Biochemist: A phenylalanine in a loop between two nearby prolines marks this site on PhoP, the bacterial alkaline phosphatase synthesis transcriptional regulatory protein. The binder is a nanobody.

The target sequence is: MAEGDRRKIRIVCIEDDPDMIDLIRLIVTRRGYELVGWATGGVEGIEVIRREKPDLVLLDLMMPDIDGWEVYQQMKADPELRNIPVIVVTARAQHVDRILGLHIARVDDYLTKPFGPSELIASIERVMGRSTPAESGQEQA

The starting nanobody is: QLQLVESGGGLVQAGGSMRLSCAASRNIELSYLGWHRQAPGKQRELVAKILWDGTKYADSVKGRFTISRDNTKNTVYLQMNSLKVEDTAVYYCAAIEFGGTGRYWGQGTQVTVSS

Structural biologist: Every structure and binding effect here is computed, with nothing measured. Numbering runs sequentially along each chain, not by an antibody scheme. Each step mutates the template, meaning the best nanobody so far.

Biochemist: What does W52->F/R103->Y do, in the binding loops CDR2 and CDR3?

Structural biologist: It gives a predicted loss. One aromatic side chain shrinks and a positive charge disappears, but neither the start nor this variant can be placed reliably on PhoP, so contacts offer no explanation.

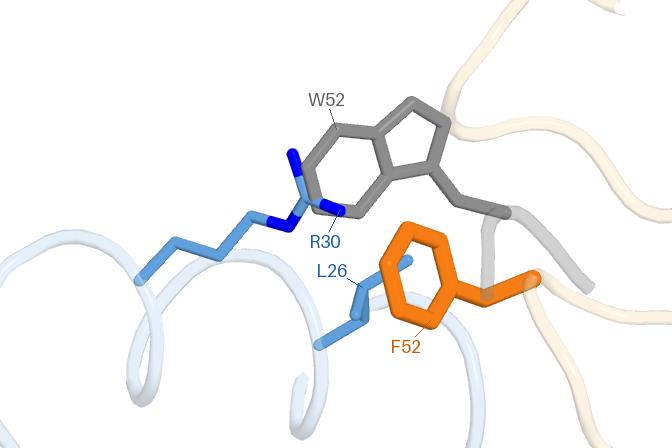
Binder mutation W52->F beside target L26 and R30, with the old side chain gray, the new one orange and target residues blue. The close-ups each come from a single predicted structure, whose polar contacts are dashed; the description keeps to bonds found in a majority of the models.

Biochemist: And I96->L/F98->Y, both in CDR3?

Structural biologist: That ranks lower than the start. Leucine moves a side-chain branch away from the backbone and tyrosine adds a hydroxyl, but the binding geometry remains uncertain.

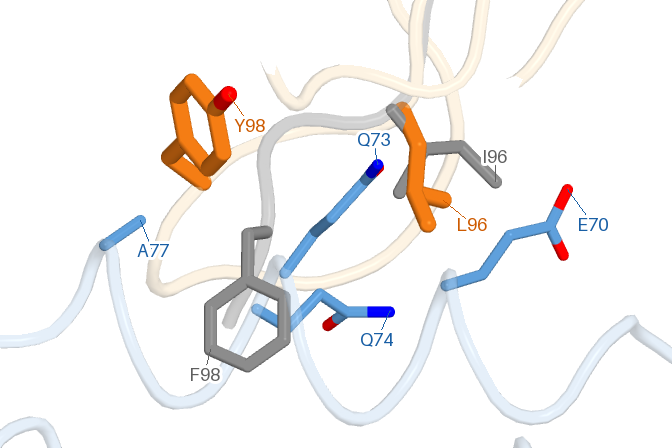
I96->L/F98->Y with target E70, Q73, Q74 and A77, the old binder overlaid on the new pose.

Biochemist: What about E97->L/G99->E in the same loop?

Structural biologist: It is predicted to bind more weakly. The negative charge moves along CDR3 and replaces a flexible glycine, with no trustworthy pose to show which change matters.

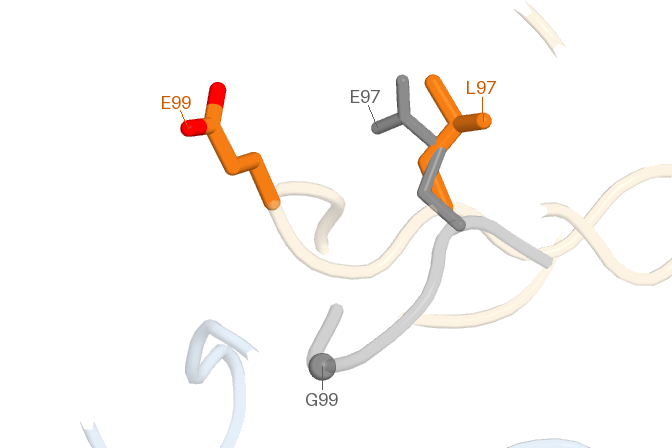
E97->L/G99->E, the old binder overlaid on the new pose, with no target residue near enough to draw.

Biochemist: How does W52->F/E97->G fare?

Structural biologist: The pair is predicted to be harmful. It trims the CDR2 ring and removes a CDR3 acid, and the nanobody's placement is still unresolved.

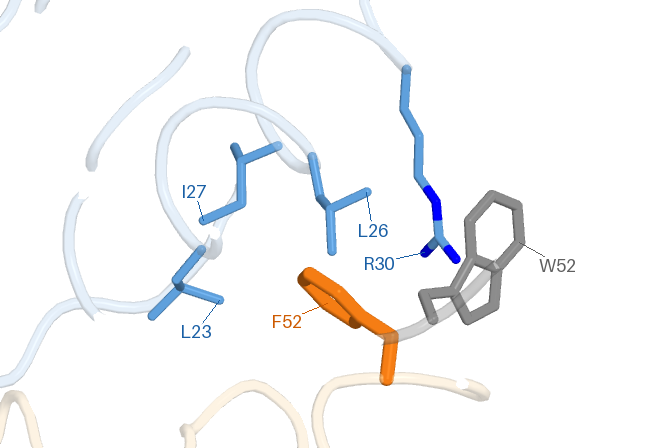
W52->F with target L23, L26, I27 and R30.

Biochemist: Suppose CDR3 takes F98->P/T101->M?

Structural biologist: That is a predicted loss. Proline removes an aromatic ring and constrains the backbone, while methionine replaces a small polar group. There are no dependable contacts to interpret.

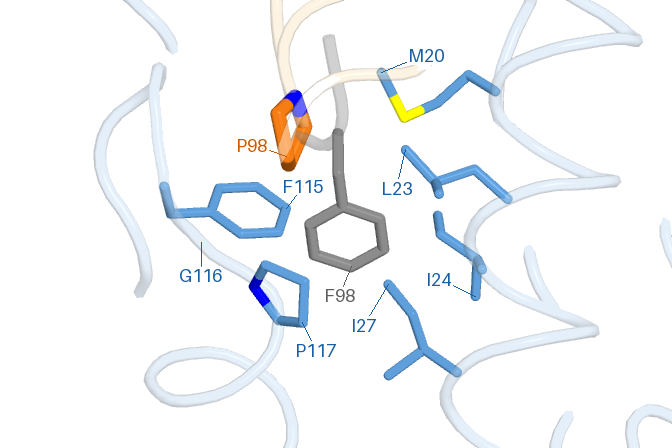
F98->P with target M20, L23, I24, I27, F115 and P117.

Biochemist: What happens with neighbouring tyrosines in CDR2, L51->Y/W52->Y?

Structural biologist: They are predicted to be harmless, ranking about level with the start, which remains the template. With the pose still doubtful, this says little about how either ring fits.

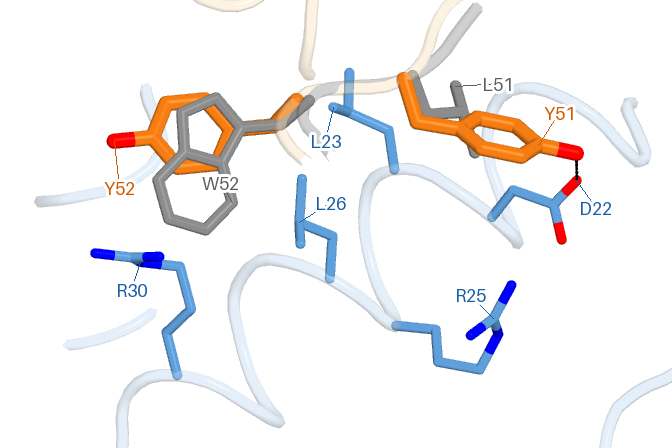
L51->Y/W52->Y with target D22, L23, R25, L26 and R30.

Biochemist: And G99->D/T101->W?

Structural biologist: The variant ranks lower. CDR3 acquires an acid and a bulky indole without settling into a credible pose, so the cause stays open.

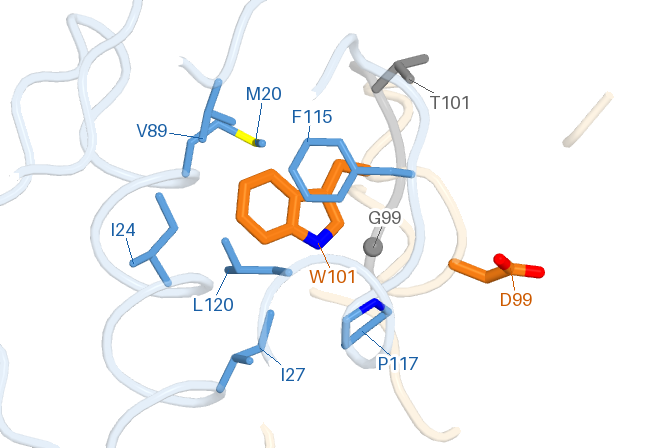
G99->D/T101->W with target M20, I24, I27, V89, F115 and L120, the old binder overlaid on the new pose.

Biochemist: What comes of L30->Y/I96->Y, in CDR1 and CDR3?

Structural biologist: Binding is predicted to be weaker. Two aliphatic side chains become larger aromatic ones, and where they sit on the target is unclear.

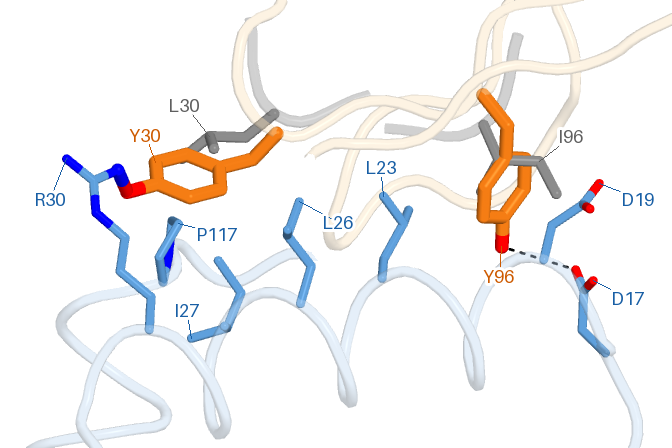
L30->Y/I96->Y with target D17, D19, L23, I27, R30 and P117.

Biochemist: How about replacing the CDR3 glycine pair, G99->I/G100->M?

Structural biologist: That is predicted to be harmful. The loop gains hydrophobic bulk and may lose useful flexibility, though the modelled complex is too uncertain to confirm that.

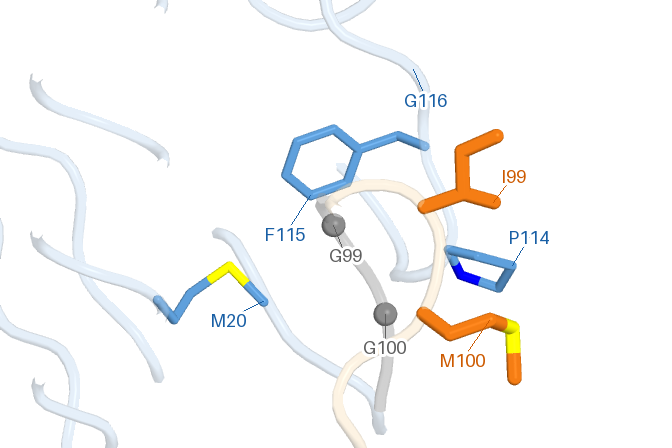
G99->I/G100->M with target M20, P114, F115 and G116.

Biochemist: What does L30->Y/I96->L give?

Structural biologist: A large predicted gain, and it becomes the template. The nanobody now has a well-defined pose: its Y30 rests against target I27 and P117, and its L96 against the helical target residues D19, M20 and L23. The earlier L30->Y/I96->Y variant differs only at 96, so leucine is favored over tyrosine there, perhaps because it fits the helix where a ring cannot. Leucine is no guarantee, however, since I96->L/F98->Y ranks below the start.

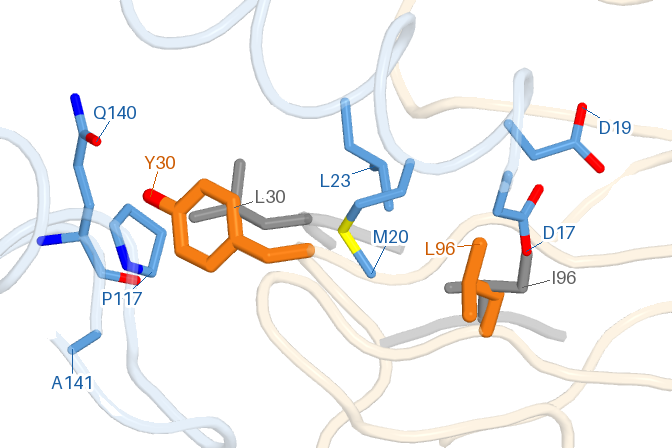
L30->Y/I96->L with target D17, D19, M20, L23 and P117.

Biochemist: From that template, what about L96->F/T101->Y?

Structural biologist: The modelled interface deteriorates sharply. In the template, binder L96 lies against the helix and binder T101 against target K113; with both rings added, the pose becomes unreliable. Crowding is plausible, though either mutation could be responsible.

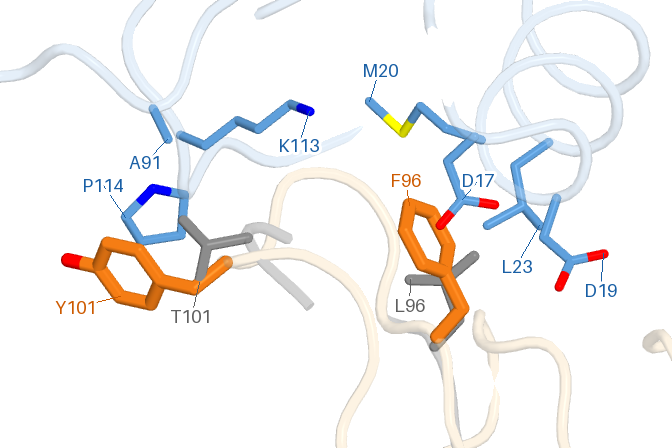
L96->F/T101->Y with target D19, M20, L23, A91 and K113.

Biochemist: And Y30->L/G100->Q, which restores the CDR1 leucine?

Structural biologist: It is predicted to bind more tightly, and both mutations carry forward. Binder L30 meets target I27 and P117 as the tyrosine does, suggesting that this hydrophobic patch needs no ring. Binder Q100, like the glycine, only grazes target M20, K113 and P114, while binder W52 loses its contact with target I27. These contacts do not explain the gain.

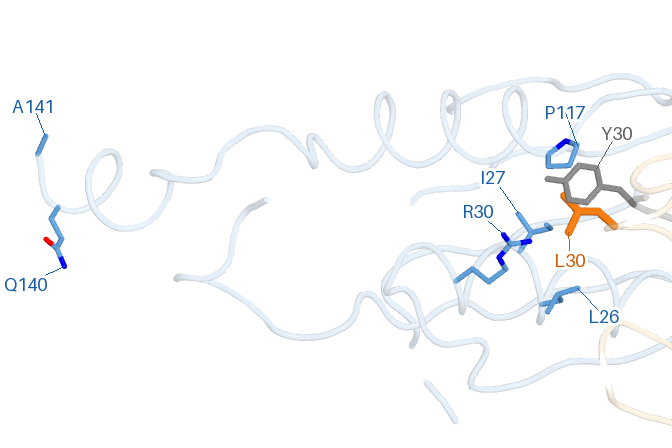
Y30->L with target L26, I27, R30 and P117.

Biochemist: Where does S31->P/Q100->D rank?

Structural biologist: Far lower, and the pose is no longer dependable. Both original residues are peripheral, with binder S31 in CDR1 just brushing target L23. Proline might distort that loop, or aspartate might be unwelcome near a site containing target D17 and D19, but the faint original contacts cannot settle it.

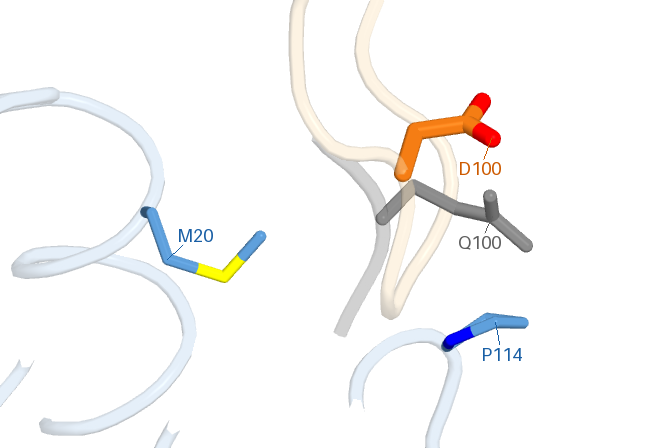
Q100->D with target M20 and P114.

Biochemist: What is the effect of Y32->R/K49->N, in CDR1 and CDR2?

Structural biologist: A large predicted loss. In the template, binder Y32 lies across target D19, D22 and L23, and binder K49 forms a salt bridge with target D19. The variant has no reliable placement. Arginine might seem suited to those acids, but it apparently cannot make up for removing both the ring and the lysine.

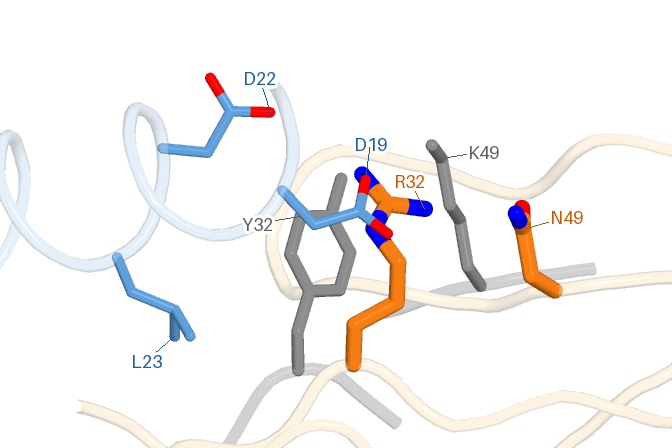
Y32->R/K49->N with target D19, D22 and L23.

Biochemist: How does the CDR2 step W52->Q/G54->D turn out?

Structural biologist: The modelled interface improves, making this the template. Binder W52 leans on target L26 and R30; glutamine keeps the L26 contact and hydrogen-bonds to that arginine. An amide may suit this partly polar end of the helix better than an indole. Binder position 54 makes no consistent contact before or after, but the mutations arrive together, so neither earns sole credit.

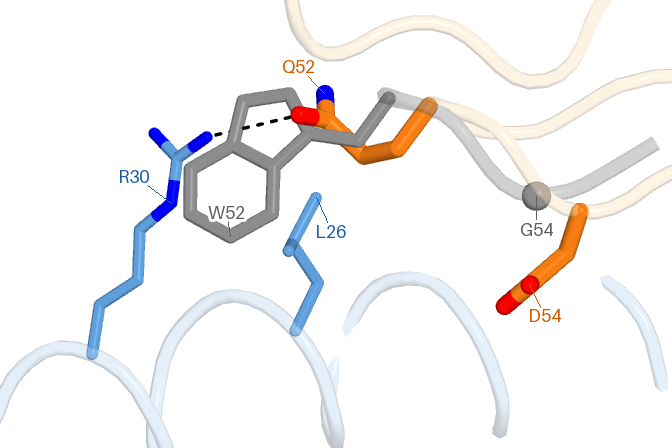
W52->Q/G54->D with target L26 and R30.

Biochemist: What about L51->F/E97->S, in CDR2 and CDR3?

Structural biologist: It is predicted to bind far more weakly. Binder F51 keeps the leucine's contacts with target D22 and L23 and also reaches L26, but binder Y32 loses its contact with target L23. Binder position 97 only skims target M20 and L23 either way. The larger ring may displace Y32, or losing the glutamate may alter CDR3. An added contact need not mean a better interface.

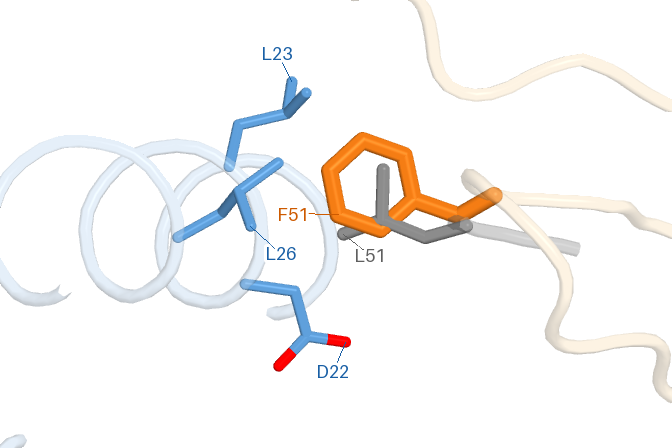
L51->F with target D22, L23 and L26.

Biochemist: And F98->Y/G99->V in CDR3?

Structural biologist: That is predicted to be very harmful. Binder F98 nestles among target L23, I24, I27, F115, G116, P117 and L120. Tyrosine shifts toward target M20 and V89, giving up I27, G116, P117 and L120. Binder V99 keeps the glycine's backbone hydrogen bond to target F115 and adds packing there.

Elsewhere, binder L30 trades target I27 for R30, binder Y32 loses target L23, and binder Q52 loses its hydrogen bond. A hydroxyl in a hydrophobic pocket, a stiffer loop, or both may shift the whole nanobody.

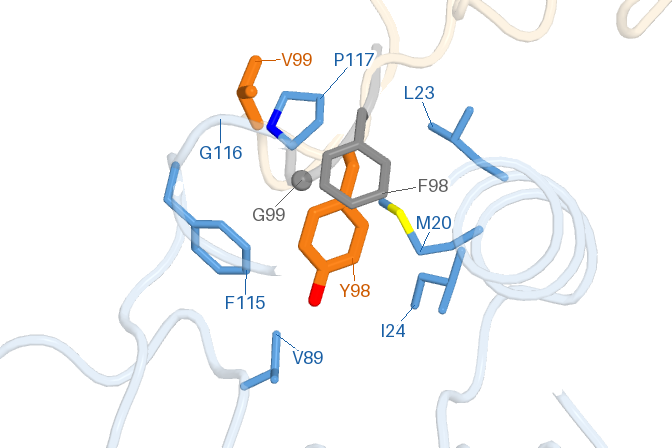
F98->Y/G99->V with target M20, L23, I24, V89, F115, G116 and P117.

Biochemist: Which design ranks highest overall?

Structural biologist: The one carrying W52->Q/G54->D/I96->L/G100->Q relative to the start. It ranks far higher than the start and has a confidently predicted interface.

Its sequence is: QLQLVESGGGLVQAGGSMRLSCAASRNIELSYLGWHRQAPGKQRELVAKILQDDTKYADSVKGRFTISRDNTKNTVYLQMNSLKVEDTAVYYCAALEFGQTGRYWGQGTQVTVSS

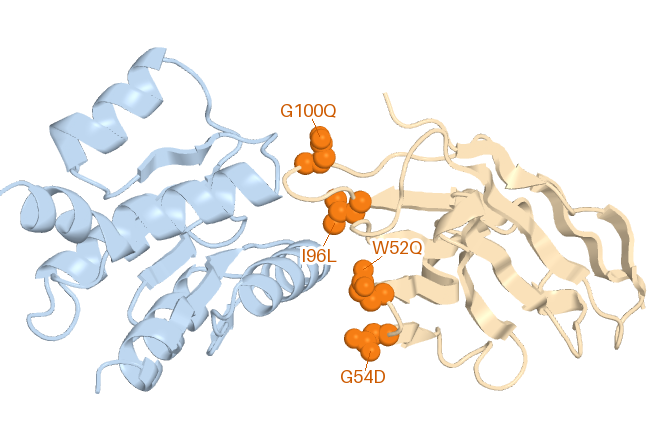
The whole final complex, with the target pale blue, the binder pale orange and side chains that differ from the start as orange spheres.

Biochemist: So what does this target want from a binder?

Structural biologist: The predictions favor a hydrophobic centre with polar partners around it. Binder F98 fills the pocket between the target's helices and its F115 loop, while binder G99 hydrogen-bonds to that loop's backbone. Binder L96, L51 and Y32 cover the helix around target L23, binder L30 meets target I27, and the small binder T101 sits against target A91 and K113.

At the rim, the favored design uses positive side chains, pairing binder K49 with target D19 and binder R103 with target D17 and D19, while binder Q52 offers an amide to target R30.

The predictions disfavor variants with aromatic rings at binder position 96, tyrosine or proline at 98, a replacement for G99, bulk at 101, or the loss of Y32 and K49 together. L51->F/E97->S and S31->P/Q100->D also rank far lower. Because the mutations come in pairs, these cautions apply most firmly to the combinations, and only tentatively to single residues.